How does a binder grip a surface where oily side chains lie among charged ones? This site on the SEA domain of human transmembrane protease serine 11A mixes leucines and isoleucines with acidic and polar helix residues, beside loops that include an arginine. A partner has to cover nonpolar surface without stranding polar groups away from water.

The target sequence is: KKEYYHGSFKILDPQINNNFGQSNTYQLKDLRETTENLVDEIFIDSAWKKNYIKNQVVRLTPEEDGVKVDVIMVFQFPSTEQRAVREKKIQSILNQKIRNLRALPINASSVQVNAMSS

The starting binder, a nanobody, is: QVQLVESGGGLVQAGGSLRLSCAASGFTVSSYGMAWFRRAPGKEREFVAAIYSPFGITYYTDSVKGRFTISRDHAKNTVSLQMNSLRPEDTAVYYCARLRLLFTTLGEEDVAYWGQGTRVTVSA

Predicted complex (target, then binder):
Amino acid sequence: KKEYYHGSFKILDPQINNNFGQSNTYQLKDLRETTENLVDEIFIDSAWKKNYIKNQVVRLTPEEDGVKVDVIMVFQFPSTEQRAVREKKIQSILNQKIRNLRALPINASSVQVNAMSS
Amino acid sequence: QVQLVESGGGLVQAGGSLRLSCAASGFTVSSYGMAWFRRAPGKEREFVAAIYSPFGITYYTDSVKGRFTISRDHAKNTVSLQMNSLRPEDTAVYYCARLRLLFTTLGEEDVAYWGQGTRVTVSA
Repeated sequence: KKEYYHGSFKILDPQINNNFGQSNTYQLKDLRETTENLVDEIFIDSAWKKNYIKNQVVRLTPEEDGVKVDVIMVFQFPSTEQRAVREKKIQSILNQKIRNLRALPINASSVQVNAMSS
Repeated sequence: QVQLVESGGGLVQAGGSLRLSCAASGFTVSSYGMAWFRRAPGKEREFVAAIYSPFGITYYTDSVKGRFTISRDHAKNTVSLQMNSLRPEDTAVYYCARLRLLFTTLGEEDVAYWGQGTRVTVSA
């Protein structure tokens, strides 16, 4: 059964206005694609590889010192009865994988994950 | 399919310069981490330089800092390594690489795809 989770986190960029204020739209496309590929790799490199289906970045929001990402992650599980436990595990996997990450500077304390209603 | 094709290797005297190029196909270089590694005769491959999307953050191994510059060109879908002030110990086969986005150590285990390599020889 497919379960949908909303995740959010902040990519740190103290030069946010310079990076987006005069950029062609391909820089936004590159950030979206990099983020989606990163989230794919996080779960493919985790104990939940077989449960992970896909993700889609649904919003990129410039903020004071970076870009807030909103992403929908899709998993397959036998039932929804353990959803609160899965929510916490998804957040734990994200936090663990981004802690030493060099590809994107993500604020680890900004990671939030919420199960979406069925 | 992902392909990485290096060019620009050759023979150069110590103190000289070379520019290596890596043409990528099957993906966009600005959406991934791209790197150069090298293998000197009788040694294992080692990390040289990397550039990360989308902000273009760069990393270099200590022995090449200030001498080598990694760059990329979105329009040509290429990654380049400008090598200045070359030394005989820079002699190696240089490999273009696409990194896993979860890289941490910048070792071979962080490489998803390798190019075929281009030989650089620096004579004393």

Numbering runs sequentially along each chain and follows no antibody scheme. All structures and outcomes here are predictions from a structural model, plausible but untested by experiment. Each design is made from the running best, initially the starting binder, and compared with it.

What does P54→I do in the binder's CDR2 loop? The edit is computed to be unfavorable. Proline rests against target D30 and L31, whereas the isoleucine design cannot be placed reliably. Proline's compact ring may hold the loop in a shape that fits the helix.

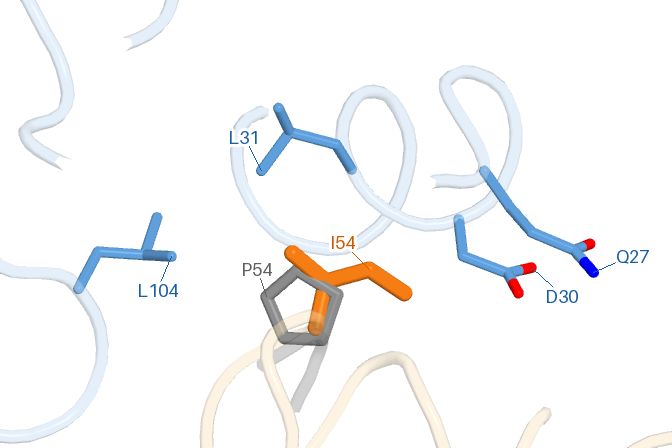
P54→I near target D30, L31 and L104, with the old side chain gray, the new one orange and target residues blue. Only one of the repeated predictions is pictured each time, with dashes for its possible hydrogen bonds; the discussion ignores those that don't recur across predictions.

How does Y59→Q, also in CDR2, fare? It scores about level with the running best and is not kept. Tyrosine lies against target R102, while glutamine finds no lasting partner. Binder S53 and P54 gain contact with target T34, which may offset the losses.

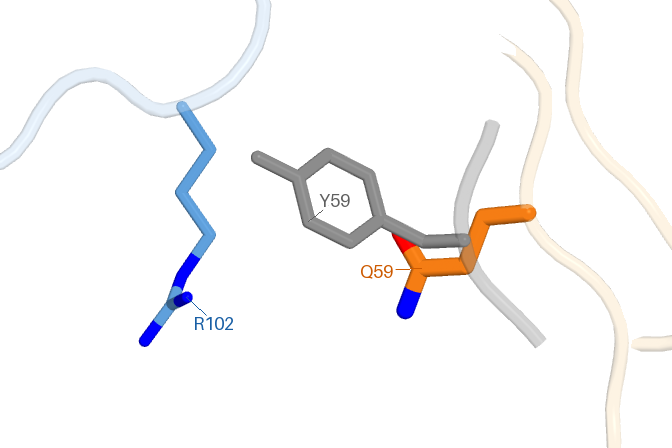
Y59→Q beside target R102.

What follows from S53→I in the same loop? The predicted effect is strongly negative. Serine forms a hydrogen bond with target T34, and with isoleucine no dependable arrangement emerges. Either the missing hydroxyl or the added bulk could be responsible.

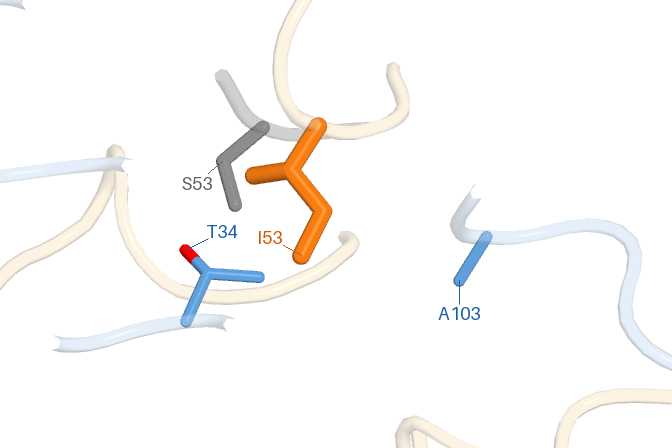
S53→I with target T34 and A103.

And what of S53→V? This edit is computed to be roughly neutral, so serine stays. Valine trades the hydrogen bond for nonpolar contact with target T34. The hydroxyl therefore seems dispensable, and since isoleucine is only one carbon larger than valine, limited room is the likelier constraint.

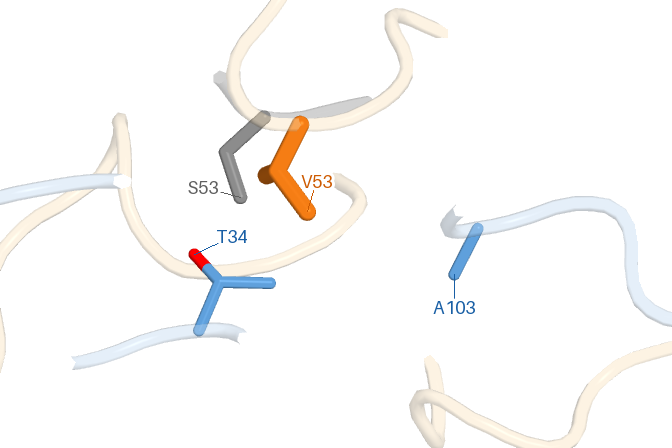
S53→V with target T34 and A103.

What happens with S53→D + F103→Y, spanning CDR2 and CDR3? The pair scores below the running best. Beforehand, serine bonds to target T34 and phenylalanine touches target R102 and A103. Afterward, the binder's position is uncertain. A charge in tight quarters or the added ring hydroxyl could be costly, but their effects cannot be separated.

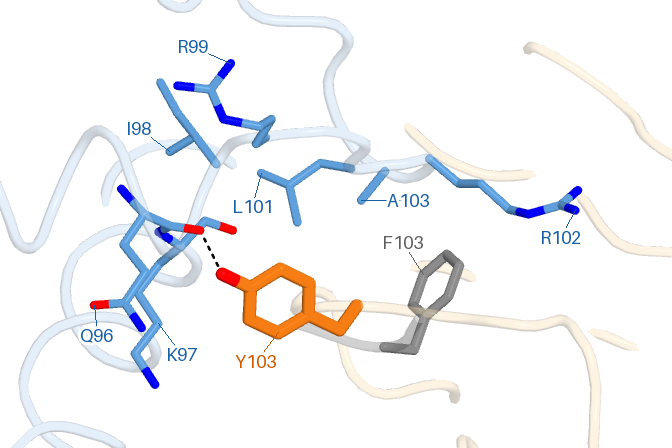
F103→Y near target residues including L101, R102 and A103.

Where does S53→Q rank? Its predicted effect is negative. Glutamine could in principle replace serine's hydrogen bond to target T34, yet the model settles on no trustworthy complex. Its length fits the inference that this position has little space.

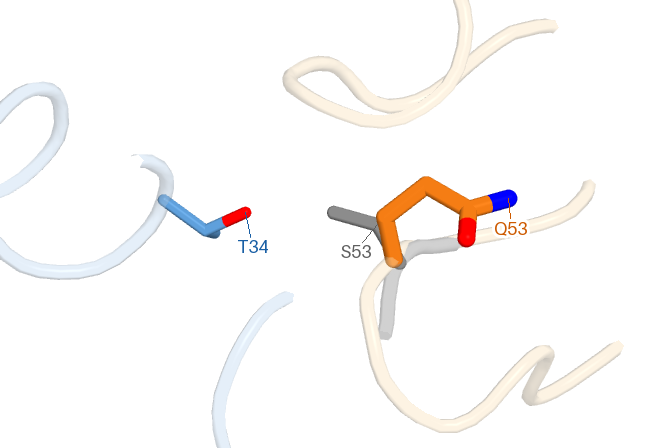
S53→Q beside target T34.

What is the effect of L102→K in CDR3? It is computed to be highly unfavorable. Leucine sits against target L38, E41, I42 and D45, and the lysine design has no reliable placement. Although the acids might seem to invite a positive charge, a long charged side chain probably suits the nonpolar part of this patch poorly.

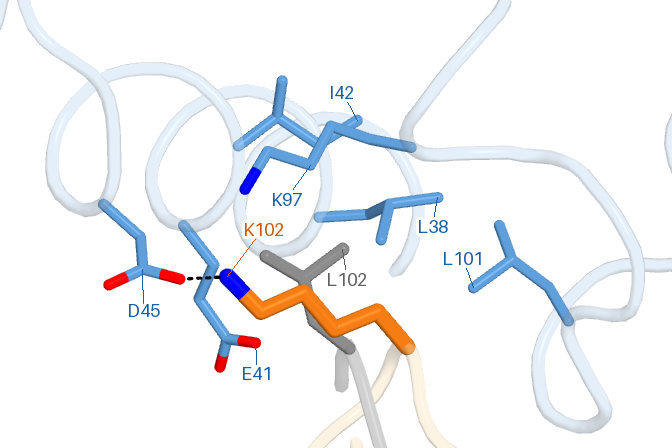
L102→K with target L38, E41, I42 and D45.

How does Y52→D in CDR2 compare? The score hardly moves, and the edit is left behind. Tyrosine touches target R102 and A103, while aspartate keeps only the alanine contact and forms no salt bridge with the arginine. The ring appears optional in this setting.

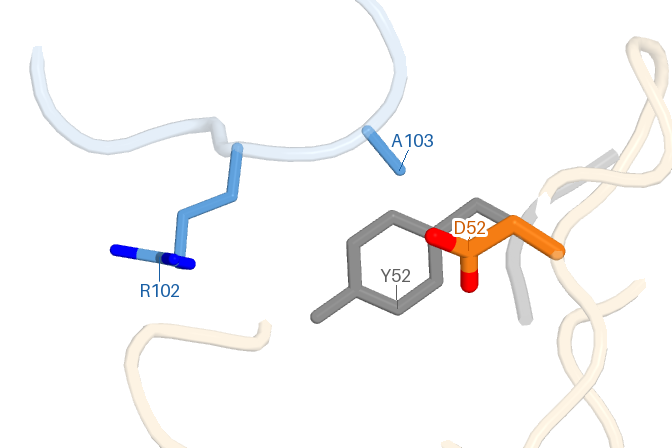
Y52→D with target R102 and A103.

What does R100→N do in the binder's CDR3? The predicted effect is neutral, and arginine remains. Both side chains only graze target E41. Elsewhere, binder T104 gains a hydrogen bond to the backbone of target N100 while binder Y32 loses its bond to target N37, possibly an even trade.

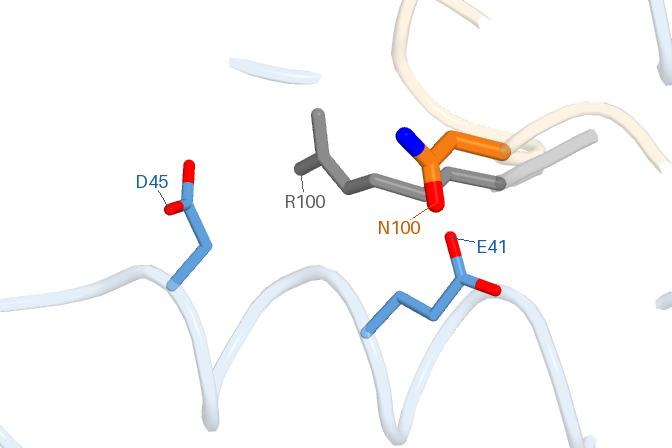
R100→N near target E41 and D45.

What comes of Y52→D + F55→M? This design scores far below the running best. The two CDR2 rings originally meet the target's loops, Y52 at R102 and A103 and F55 at I11 and D13, and without them the binder cannot be placed with confidence. Because Y52→D alone is tolerated, suspicion falls on the flexible methionine, or on losing both rings together.

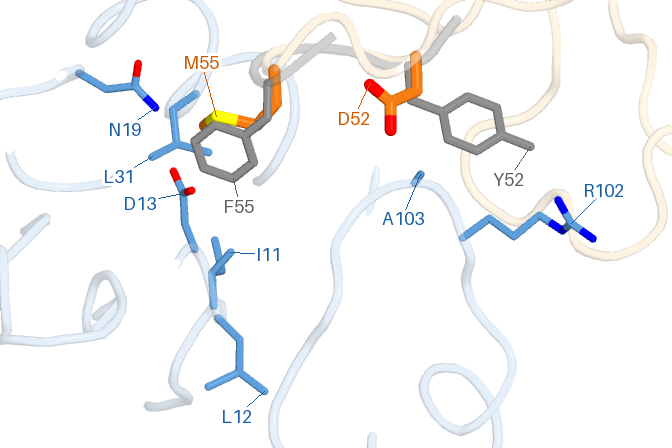
Y52→D + F55→M with target I11, D13, R102 and A103.

How does S31→K in CDR1 turn out? It is computed to be unfavorable. Serine hydrogen-bonds to target E33 and, through its backbone, to T34. Lysine yields no well-defined complex, so nearby acids are apparently not enough to make a positive charge useful here.

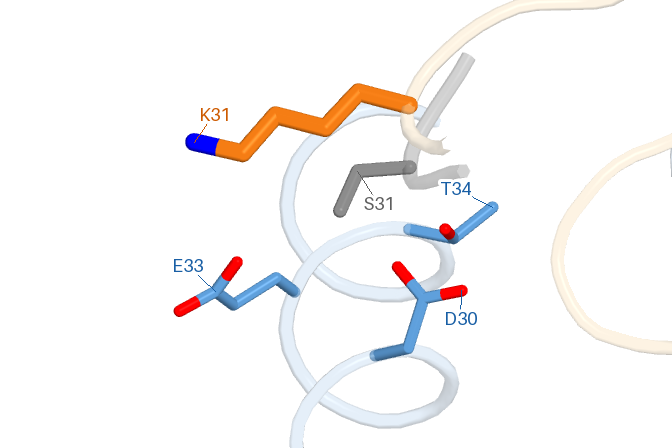
S31→K near target D30, E33 and T34.

What about S31→I + L102→T? The predicted effect is positive, and this design becomes the running best. Binder I31 gives up serine's bond to target E33 but lies across D30, E33 and T34, keeping the backbone bond to T34. Binder T102 retains contact with target E41 and I42 while releasing L38 and D45. Isoleucine may cover the helix more fully, and threonine may sit more comfortably beside acids, but neither edit can be credited alone.

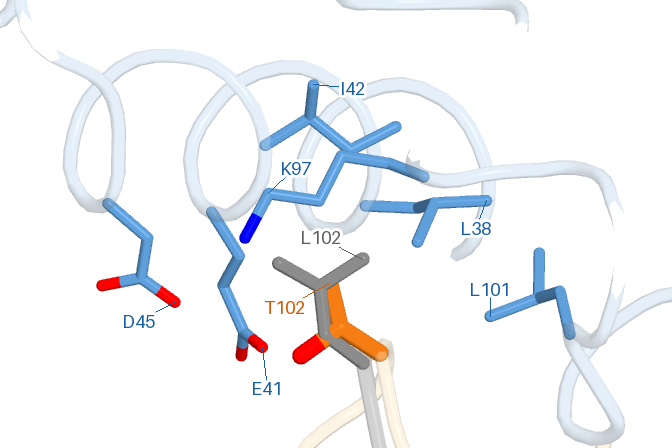
L102→T with target L38, E41, I42 and D45.

What does F103→A do in CDR3? It scores far above the running best and is carried forward. The ring's contacts with target R102 and A103 disappear, while the hydrogen bond between this residue's backbone and that of target R102 survives. Lost contacts do not explain the gain, though the ring may crowd the target loop where alanine fits easily.

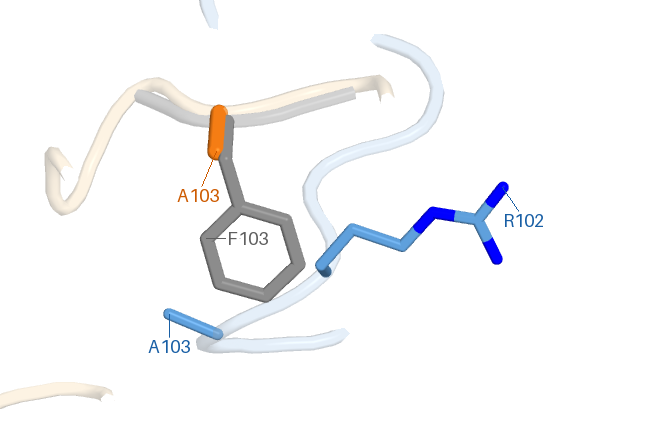
F103→A beside target R102 and A103.

How does S30→Y in CDR1 fare? The computed result is essentially unchanged, so serine is retained. Its hydrogen bond to target D30 gives way to a ring that merely brushes D30 and T34, while binder I31 regains contact with target T34. That bond seems to matter little.

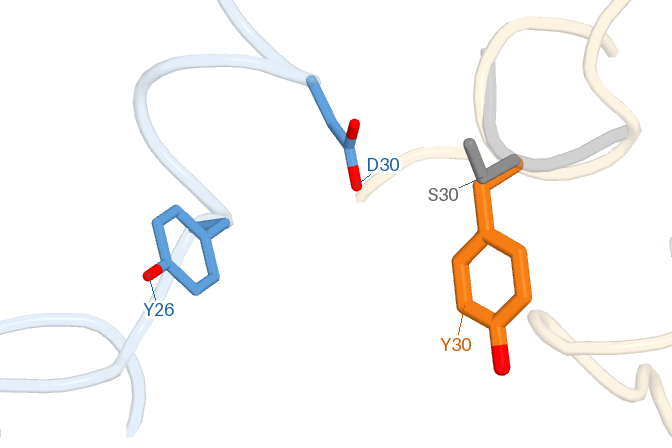
S30→Y near target Y26 and D30.

What is the effect of Y52→F? It is computed to be slightly favorable, and the edit joins the running best. Phenylalanine touches target R102 and A103 just as tyrosine does. The contacts offer no explanation, although shedding an unpaired hydroxyl could make the ring a little easier to bury.

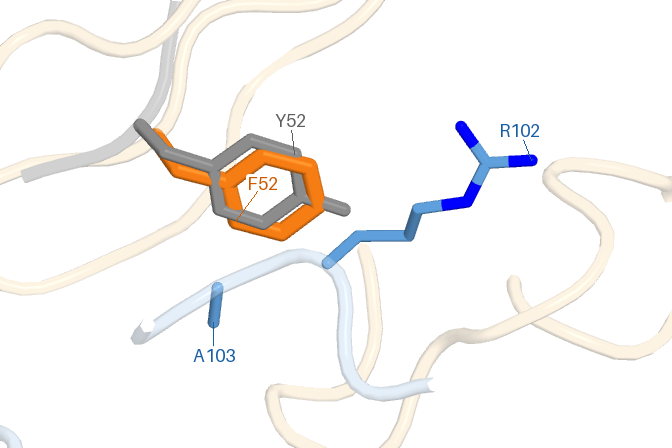
Y52→F with target R102 and A103.

Where does F55→L + L101→I land? It scores slightly below the running best. At binder position 55, leucine keeps target L104 and P105 and adds Y26, but loses I11, D13, F20 and L31. In CDR3, isoleucine keeps target N37, L38 and the backbone bond to E41, but no longer rests against T34 or E41. A new salt bridge joins binder R100 to target D45. Thinner nonpolar coverage may outweigh it, with either edit potentially responsible.

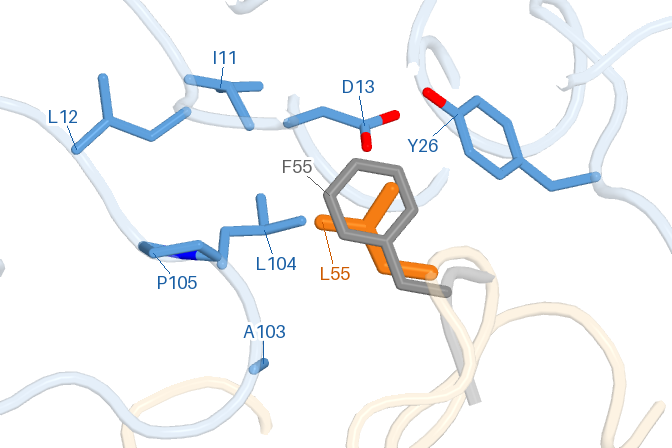
F55→L among target I11, D13, Y26, L104 and P105.

What does Y32→R bring to CDR1? Its predicted effect is negligible, and tyrosine stays. The hydrogen bond to target N37 is replaced by simple contact with that residue and a salt bridge to target E41. The charge pair may only repay the lost bond and the cost of shedding water.

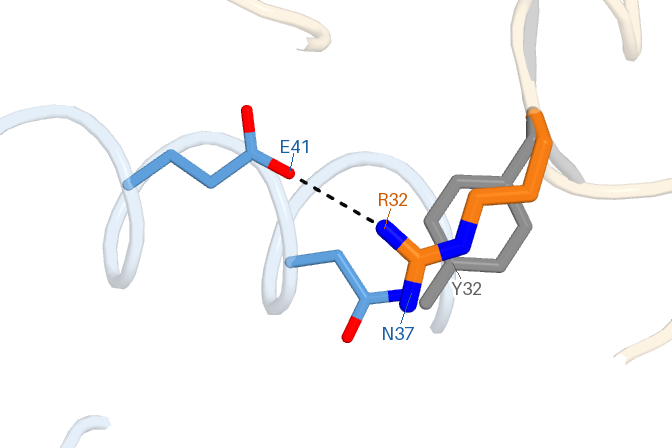
Y32→R with target N37 and E41.

How does L101→E in the binder's CDR3 compare? The edit is computed to be strongly unfavorable. Leucine nestles among target T34, N37, L38 and E41, and its backbone bonds to E41. Glutamate leaves the complex poorly defined, plausibly because it brings negative charge against both a nonpolar residue and another acid.

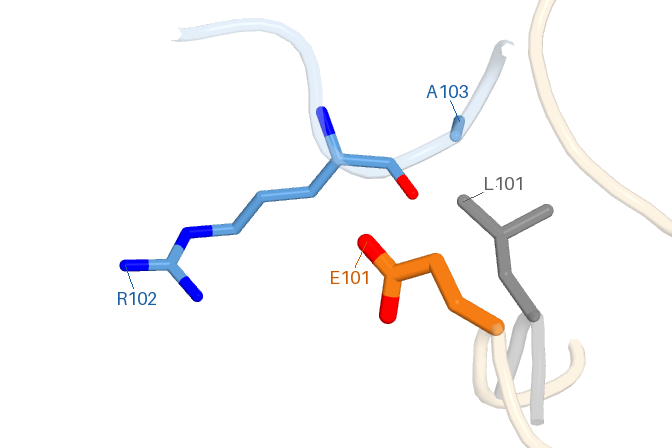
L101→E with target R102 and A103, the old binder laid onto the new pose.

What happens with I57→D in CDR2? It scores below the running best. Isoleucine touches target P105, whereas aspartate contacts and hydrogen-bonds to target Q15. Despite some gains elsewhere, binder F55 loses target L31 and L104, and binder P54 loses target T34. The polar bond seems a poor exchange for the loop's nonpolar fit.

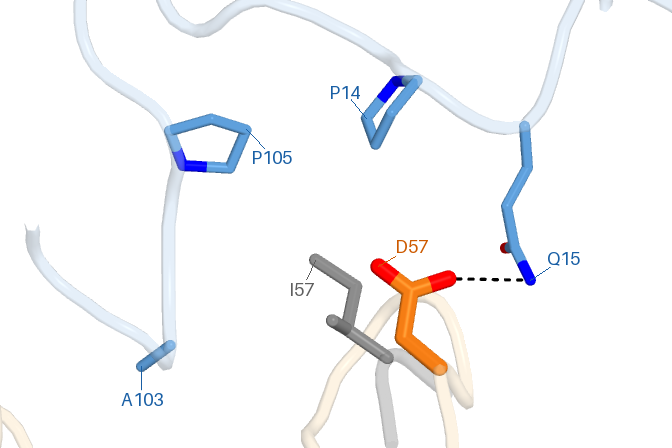
I57→D near target P14, Q15 and P105.

The best design overall carries S31→I + Y52→F + L102→T + F103→A. It scores far above the start, and its interface is predicted with confidence.

Its sequence is: QVQLVESGGGLVQAGGSLRLSCAASGFTVSIYGMAWFRRAPGKEREFVAAIFSPFGITYYTDSVKGRFTISRDHAKNTVSLQMNSLRPEDTAVYYCARLRLTATTLGEEDVAYWGQGTRVTVSA

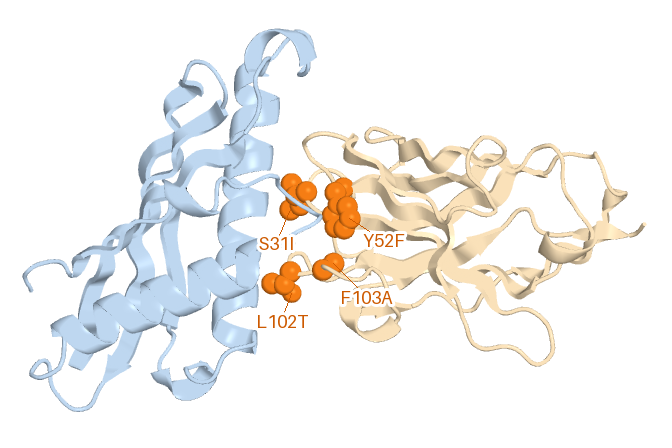
The whole final complex, with the target pale blue, the binder pale orange and side chains that differ from the start as orange spheres.

Against this target, the predictions favor nonpolar side chains of well-matched size, supported by backbone hydrogen bonds. In CDR2, binder P54 meets the helix, aromatic F55 spans the patch around target I11, F20, L31 and L104, and I57 covers target P105. Phenylalanine has a slight edge over tyrosine at binder position 52. In CDR3, binder L101 lies along the helix from target T34 to E41. Isoleucine at binder position 31 and threonine at 102 are favored as a pair, and alanine is strongly preferred to phenylalanine at 103, where the backbone bonds to target R102.

The predictions disfavor side chains larger than valine at binder position 53, isoleucine in place of proline at 54, lysine at 31 or 102, and acids at 57 or 101. Binder positions 30, 32, 59 and 100 tolerate the replacements tried, without benefit. Although the site is rich in charged residues, no design that introduces a charge scores above the running best, so shape and nonpolar fit look like the better guides to predicted binding.